The target is a cyclic nucleotide-binding domain-containing protein from a Chloroflexota bacterium.

Target sequence: MASKQILKECHLFDGLNGAALDRIADLAQTKEYDAGATIFSEGSPADDLFIVASGRVALQMQLRTALPQSSKRVTVDVVGPHDVFGWSAAIEHREHSLAAVCLEPVGALAIGGPKLRSLLKADQQIGYEVLSGLIKVVASRLDETRHVLISERMVSV

Starting minibinder: MESFEELMARVERLLAENTPEALDEAERVLDEAARRFPGELDTSARIRRLRRLIHFARERARAQ

Structure prediction before any mutation:
């Protein structure tokens, strides 16, 4: 699958024209993961932002209880093709707030945080469009999380 | 050619059927929906919600 086509179908980059997408595509690397692989751990440095090309990824966090031996990993979201995850990499000095675990073999694009931030700073029109897209993605994910919280119990202990 | 709403309704029916085969088909239908209707935050959120529900259905089956 062509990286540019995946980026065109990703909501994060909606405001970008073809030339701008080419510059983003130049920063992207294709990554392949086996089923069960951990792409990144909860609390790890947010080095890369990811876009799913194929497969499904569970976004998980560790729920800590009063009884440490009863800690539980909770899946809070499942992302599939065209979905963005790991966007903390767009922000300096951030850590991933969730773990990303492959539910099946996954193909993904990885965009390095430092290079992305440098591009957004250097070209302020691209910066505005990407950050506007990011705000929209984050707001949508927050809404989804709130619905899960209301509709379903997060964890039974 | 199915509309986005028709695809979502089909996924809901497959979720209700809740067999491994139905859940696999539901994932394929969601992948089709994602390909055909990119660029809308609302459609993406609905697809992710259904991916979560399918995932939880599979987890419940494994726990039983």
């Amino acid at each position: 699958m062509a990286s540019k086509q995946i980026l065109k179908e990703c909501h994060l980059f909606d405001g970008l024209n073809g030339a701008a997408l080419d510059r983003i595509a130049d920063l992207a690397q294709t990554k392949e993961y086996d089923a069960g692989a951990t792409i990144f751990s909860e609390g790890s440095p947010a080095d890369d932002l990811f876009i799913v090309a194929s497969g499904r990824v569970a976004l998980q966090m560790q729920l800590r209880t009063a009884l440490p031996q009863s800690s539980k990993r909770v899946t809070v979201d499942v992302v599939g093709p065209h979905d963005v995850f790991g966007w903390s990499a767009a922000i300096e000095h951030r850590e991933h707030s969730l773990a990303a675990v492959c539910l099946e073999p996954v193909g993904a694009l990885a965009i390095g945080g430092p290079k992305l931030r440098s591009l957004l700073k250097a070209d302020q029109q691209i910066g505005y469009e990407v950050l506007s897209g990011l705000i929209k993605v984050v707001a949508s994910r927050l809404d989804e999380t709130r619905h899960v919280l209301i509709s379903e119990r997060m964890v039974s202990v | 050619m199915e509309s986005f709403e028709e695809l979502m309704a089909r996924v809901e029916r497959l979720l209700a059927e809740n067999t491994p085969e139905a859940l696999d088909e539901a994932e394929r239908v969601l992948d089709e929906a994602a390909r055909r209707f990119p660029g809308e935050l609302d459609t993406s959120a609905r697809i992710r919600r259904l991916r979560r529900l399918i995932h939880f259905a599979r987890e419940r089956a494994r726990a039983q």

All structures and outcomes here are computed, so any change in binding is a prediction rather than a measurement.

## Variant 1: position 58

What does p.Arg58Glu, a charge reversal in the binder's third helix, do to the starting design?

It leaves the score about level and is not kept. Neither side chain makes a lasting contact with the target, though binder Pro38 loses touch with target Glu9.

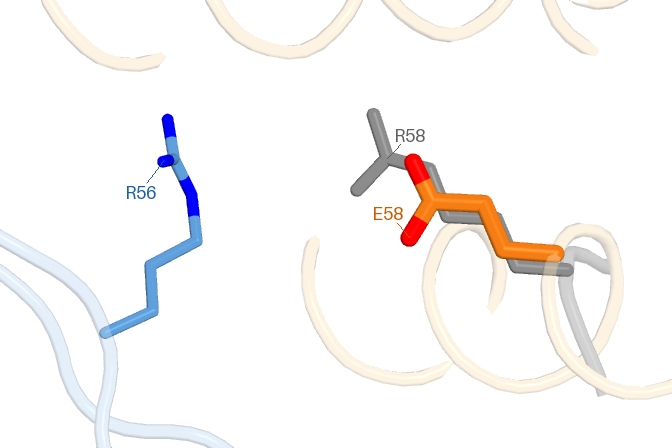
The p.Arg58Glu mutation near target Arg56, with the old side chain in gray, the new one in orange and the target in blue. In every panel, a dashed line is a polar contact in that particular model; a bond that most other predictions lack is treated as absent in the text.

## Variant 2: position 41

How does p.Leu41Met, in helix 3, compare?

The two designs are roughly tied, and leucine stays. Methionine, also hydrophobic, preserves the contacts with target His11, Lys136 and Ser140 but not Val137. Binder Glu40 gains a backbone hydrogen bond to target His11.

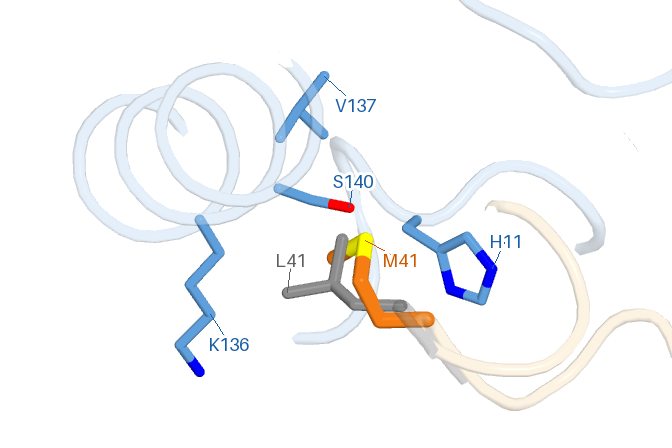
The p.Leu41Met mutation with target His11, Lys136, Val137 and Ser140.

## Variant 3: four charged residues

What follows from p.Glu27Gln + p.Glu40Asn + p.Arg48Ala + p.Arg58His?

This variant is inferior by the score and is dropped. Its placement on the target is uncertain. It removes the charges behind the salt bridges from binder Glu27 to target Arg56 and from binder Arg48 to target Asp83 and Glu144, but no single mutation can be blamed.

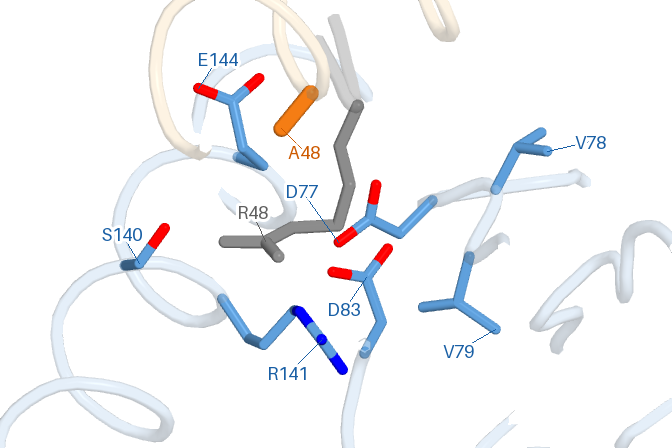
The p.Arg48Ala mutation with target residues including Asp77, Asp83, Arg141 and Glu144.

## Variant 4: position 39

How does the loop before helix 3 respond to p.Gly39Arg?

The result is inferior, so glycine remains. Its backbone hydrogen-bonds to target His11, whereas the variant cannot be placed reliably. The loop may need a conformation that glycine adopts more easily than arginine.

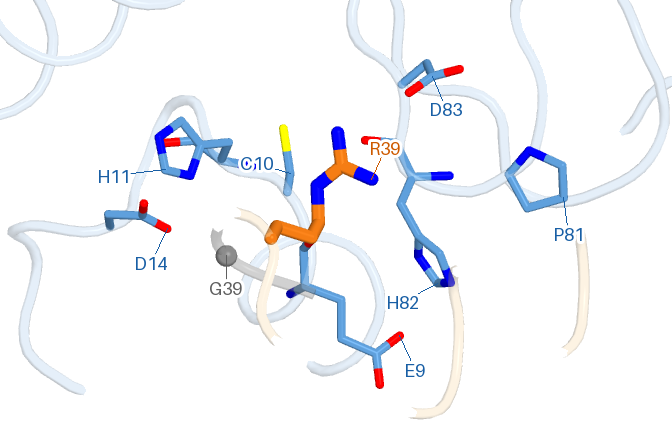
The p.Gly39Arg variant laid onto the earlier pose, near target Glu9, His11, Asp14 and His82.

## Variant 5: position 48

What happens when p.Arg48Glu reverses a charge in helix 3?

By the score, the variant is far inferior, and it is discarded. Binder Arg48 forms salt bridges with target Asp83 and Glu144, despite lying close to target Arg141. No dependable pose emerges for glutamate, but it would probably be repelled by those two acids.

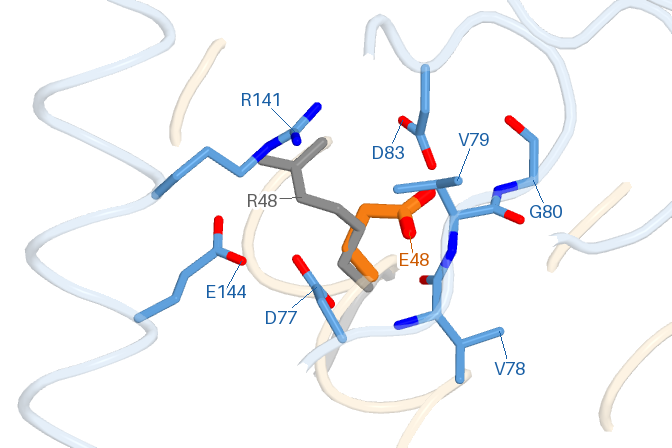
The p.Arg48Glu variant superimposed on the earlier pose, with target Asp77, Asp83, Arg141 and Glu144.

## Variant 6: the loop and helix 3

How does p.Pro38Arg + p.Glu40Arg + p.Leu41Gln + p.Ala45Thr fare?

It is inferior by the score and is set aside. In the starting design, binder Pro38 rests against target Glu9, binder Leu41 against the patch around target Val137, and binder Ala45 against target Glu144. A polar residue at 41 or a reshaped loop could disturb this fit, but the new pose is uncertain and the effects cannot be separated.

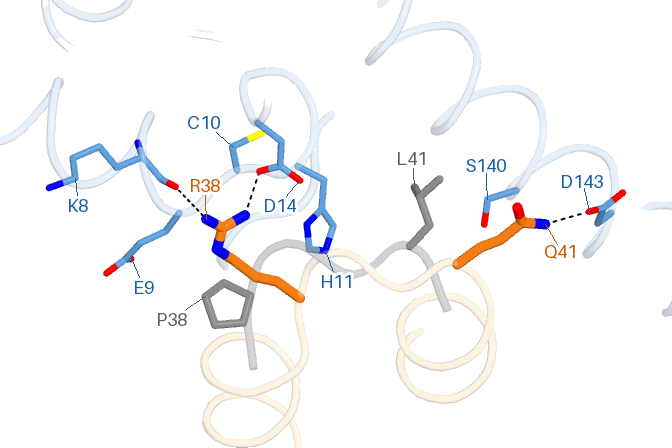
The p.Pro38Arg + p.Leu41Gln mutations with target residues including Glu9, His11 and Ser140.

## Variant 7: a ring at position 41

What is the effect of p.Leu41Phe?

Phenylalanine proves inferior, and leucine is retained. The contacts that leucine makes with target His11, Lys136, Val137 and Ser140 give way to an unreliable pose. Since flexible methionine is tolerated, the rigid ring may be too bulky for this site.

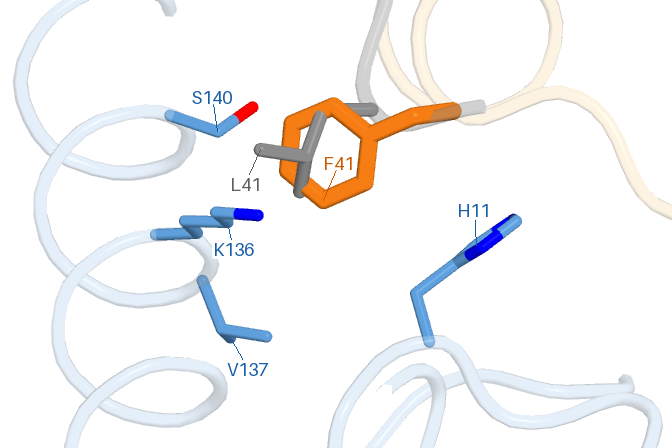
The p.Leu41Phe mutation with target His11, Lys136, Val137 and Ser140.

## Variant 8: helices 2 and 3

Where does p.Glu27Asp + p.Arg35Glu + p.Ala45Leu + p.Arg48Tyr stand?

It is far inferior by the score and goes no further. Its contacts cannot be predicted with confidence. Tyrosine cannot reproduce the salt bridges of binder Arg48, a plausible cause given variant 5, although the other mutations may contribute.

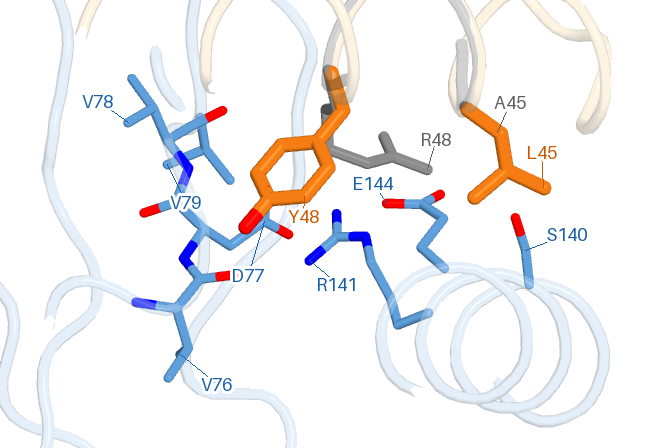
The p.Ala45Leu + p.Arg48Tyr mutations laid onto the earlier pose, near target Asp77, Arg141 and Glu144.

## Variant 9: three arginines and an alanine

What comes of p.Arg35Thr + p.Ala45Lys + p.Arg48Tyr + p.Arg52His?

The score marks it as far inferior, so the starting design stands. Along with binder Arg48 it gives up Arg52, which pairs with target Asp77 and Glu144. Losing both may leave this acidic surface poorly matched, but with four mutations and no trustworthy pose, that remains an inference.

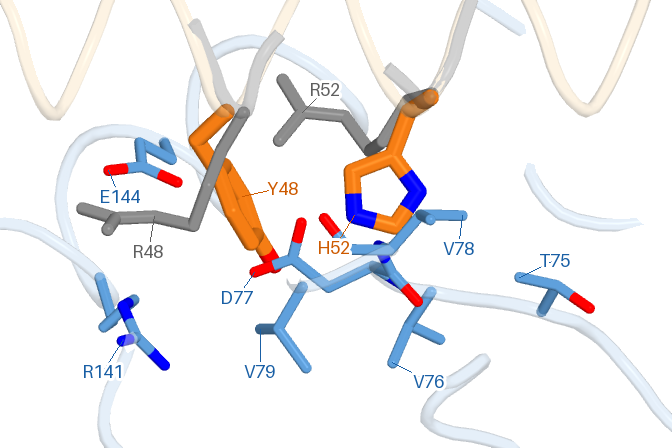
The p.Arg48Tyr + p.Arg52His mutations overlaid on the earlier pose, with target Thr75, Asp77, Arg141 and Glu144.

## Variant 10: position 27

What does p.Glu27Asn do in helix 2?

It is superior by the score and becomes the best design so far. The shorter, neutral asparagine still touches target Arg56 but gives up the salt bridge, while binder Ala34 gains a backbone hydrogen bond to target His82. Helix 2 may sit more comfortably this way.

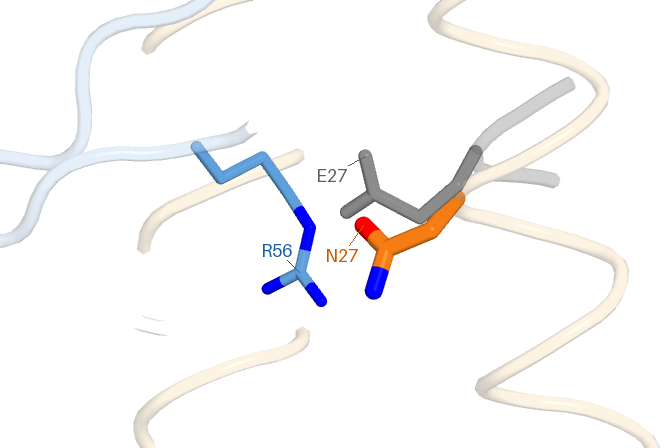
The p.Glu27Asn mutation beside target Arg56.

## Variant 11: position 58 again

With binder Asn27 in place, how does p.Arg58Glu perform?

This time it is superior, and it is carried forward. Where arginine had no stable partner, binder Glu58 forms a salt bridge with target Arg56. Binder Arg51 loses its contact with that residue and its bridge to target Asp83. The contrast with variant 1 suggests that removing binder Glu27 frees target Arg56 for a new partner.

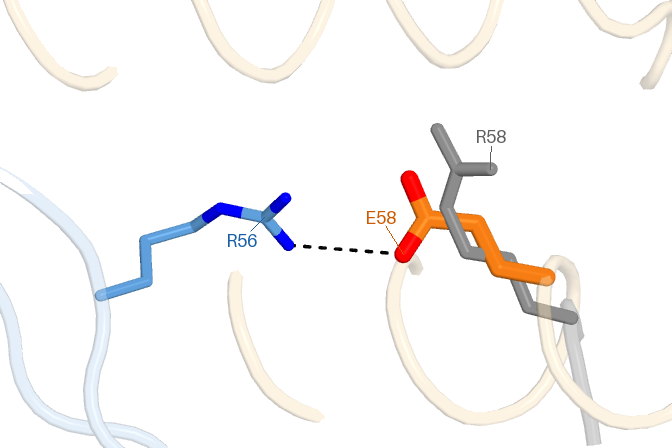
The p.Arg58Glu mutation beside target Arg56.

## Variant 12: position 12

Does p.Glu12Gln, in helix 1, make a difference?

The score is essentially unchanged, and the mutation is not adopted. Neither residue engages the target consistently.

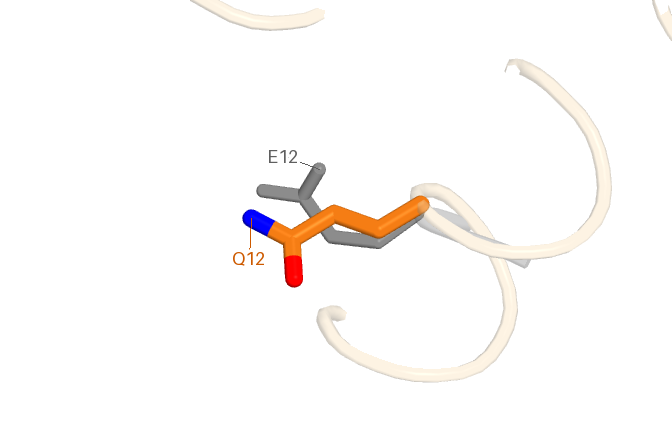
The p.Glu12Gln mutation, with no target residue close enough to draw.

## Variant 13: position 45

What results from lengthening a helix 3 side chain with p.Ala45Lys?

The variant is on a par with the best design so far, which keeps alanine. Lysine trades contact with target Glu144 for a salt bridge to target Asp143. Binder Arg48 switches its bridge from target Glu144 to Asp77 and hydrogen-bonds to target Ser140, while binder His55 loses its hydrogen bond to target Thr75. The gains and losses may cancel.

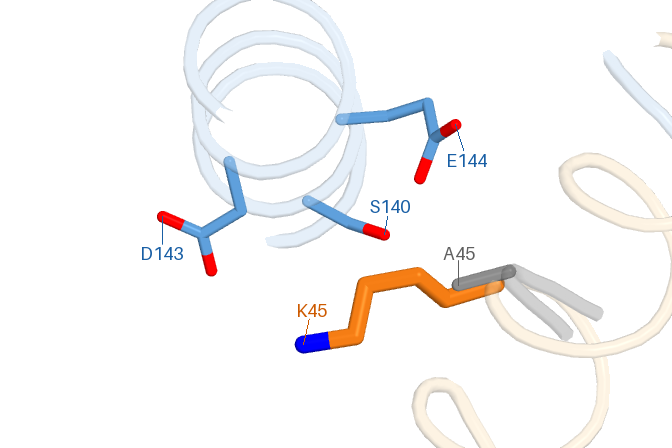
The p.Ala45Lys mutation with target Ser140, Asp143 and Glu144.

## Variant 14: position 56

How does p.Phe56Leu, further along helix 3, turn out?

Leucine is superior by the score and is kept. Phenylalanine leans on target Thr75, whereas leucine has no persistent contact. Binder Arg52 gains a hydrogen bond to the backbone of target Thr75, and binder Arg48 moves its bridge from target Glu144 to Asp77. The smaller residue perhaps lets the helix settle differently.

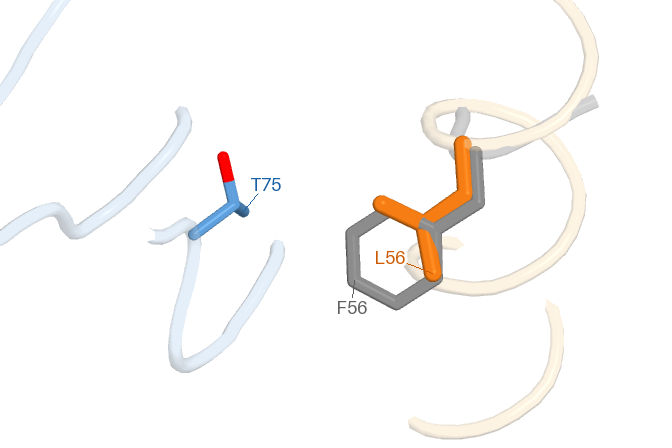
The p.Phe56Leu mutation near target Thr75.

## Variant 15: position 27 again

What if p.Asn27Glu restores the original residue?

The reversal is inferior by the score, so asparagine stays. Glutamate regains its salt bridge with target Arg56, so that contact alone does not explain the result. As in variant 10, the neutral residue is preferred, and here binder Glu27 might also compete with binder Glu58.

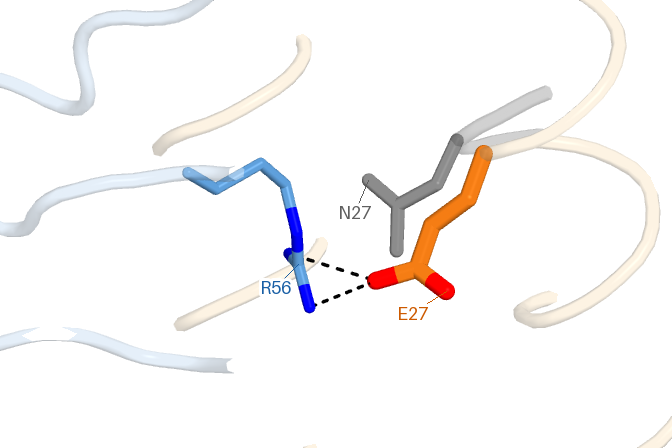
The p.Asn27Glu mutation beside target Arg56.

## Variant 16: position 12 again

How does p.Glu12Gln behave now that the binder carries Leu56?

It again scores about the same and is left out. The position still has no regular partner on the target.

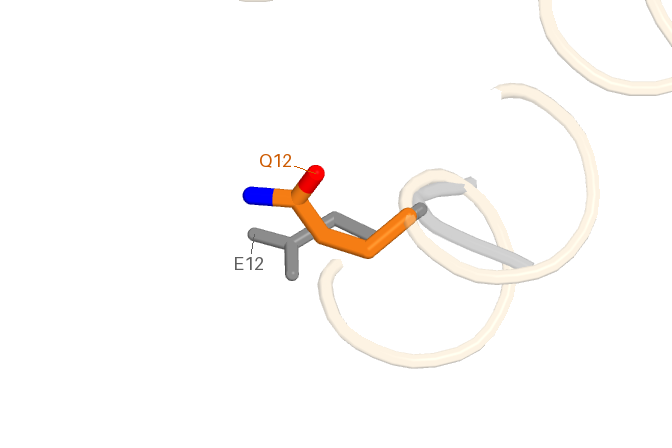
The p.Glu12Gln mutation, with no target residue within drawing range.

## Variant 17: position 32

What does the charge reversal p.Glu32Arg do in helix 2?

It is neither superior nor inferior, and glutamate remains. Neither side chain holds a contact with the target, which probably explains the indifference.

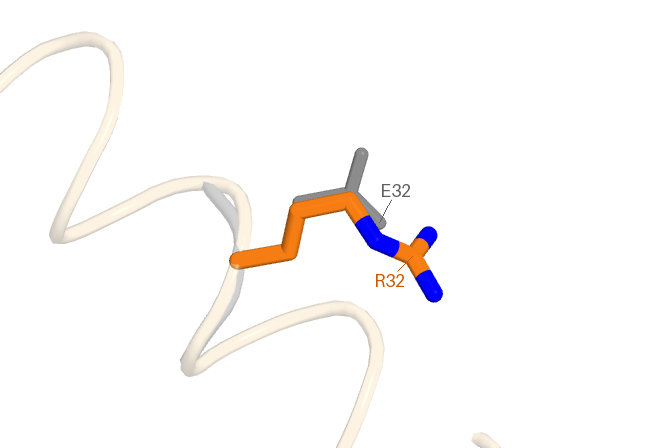
The p.Glu32Arg mutation, with no target residue near enough to show.

## Variant 18: three acids and a valine

What is the outcome of p.Val11Ala + p.Glu12Gln + p.Asp31Asn + p.Glu40Gln?

The combination is superior by the score, and all four mutations are kept. The contacts do not show why. Before and after, binder positions 11 and 12 lack stable target contacts, position 31 grazes target Pro81, and the backbone at 40 hydrogen-bonds to target His11. Shedding three negative charges may suit a site rich in acids, but no one mutation earns the credit.

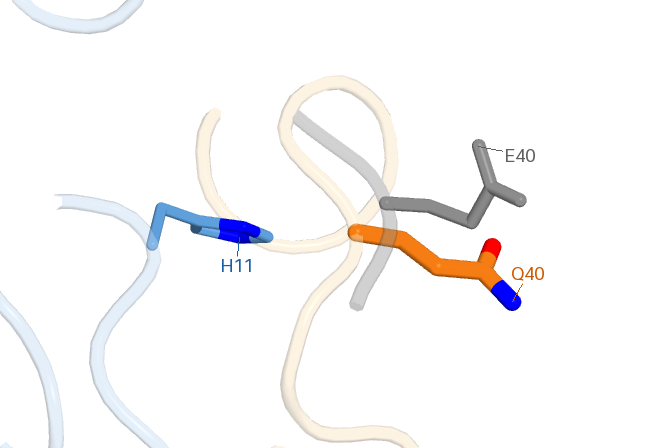
The p.Glu40Gln mutation beside target His11.

## Variant 19: position 51

How does helix 3 take p.Arg51Gln?

This variant is far inferior by the score and is rejected. Arginine lies against target Val78 and Gly80, while glutamine reaches only Val78. Binder Arg49 loses its salt bridge to target Glu144, and binder Arg48 shifts from target Asp77 to Glu144. The lost reach and charge seem to outweigh gains such as a hydrogen bond from binder Asn27 to target Arg56.

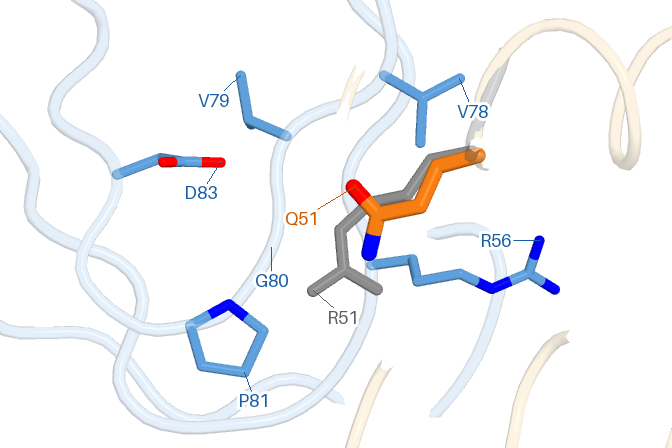
The p.Arg51Gln mutation with target residues including Arg56, Val78, Gly80 and Asp83.

## What the target wants

The best design overall is variant 18: MESFEELMARAQRLLAENTPEALDEANRVLNEAARRFPGQLDTSARIRRLRRLIHLAEERARAQ

It carries p.Val11Ala + p.Glu12Gln + p.Glu27Asn + p.Asp31Asn + p.Glu40Gln + p.Phe56Leu + p.Arg58Glu. By the score it is far superior to the start, and its interface is predicted with confidence.

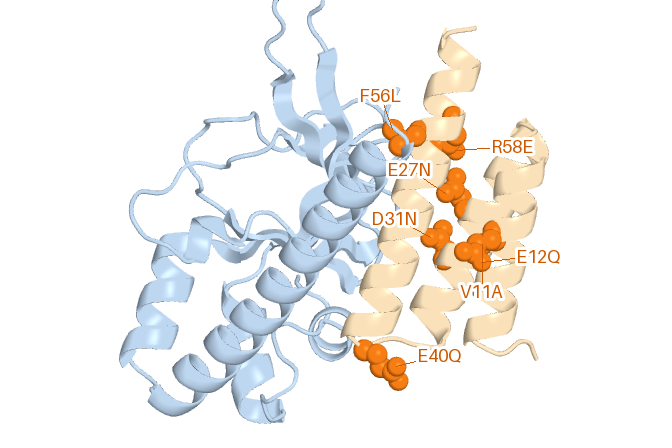
The final complex, with the target in pale blue, the binder in pale orange and the side chains that differ from the start as orange spheres.

The predictions favor an arginine-rich helix 3 facing the target's acids. Binder Arg48 pairs with target Asp77 and Asp83, binder Arg49 with target Glu144, and binder Arg52 with target Glu152. Alongside them, binder Arg51 covers target Val78 and Gly80, and binder His55 meets target Thr75, Val78 and Leu103.

Around target His11, they favor a binder loop that keeps Gly39 and its backbone hydrogen bonds, followed by leucine or methionine at 41. At target Arg56, they favor neutral asparagine at binder position 27 combined with glutamate at 58. Leucine is preferred to phenylalanine at binder position 56, and fewer acids elsewhere may help.

The choices to avoid in the binder, according to the same predictions, are glutamate at 27 or 48, arginine at 39, phenylalanine at 41 and glutamine at 51.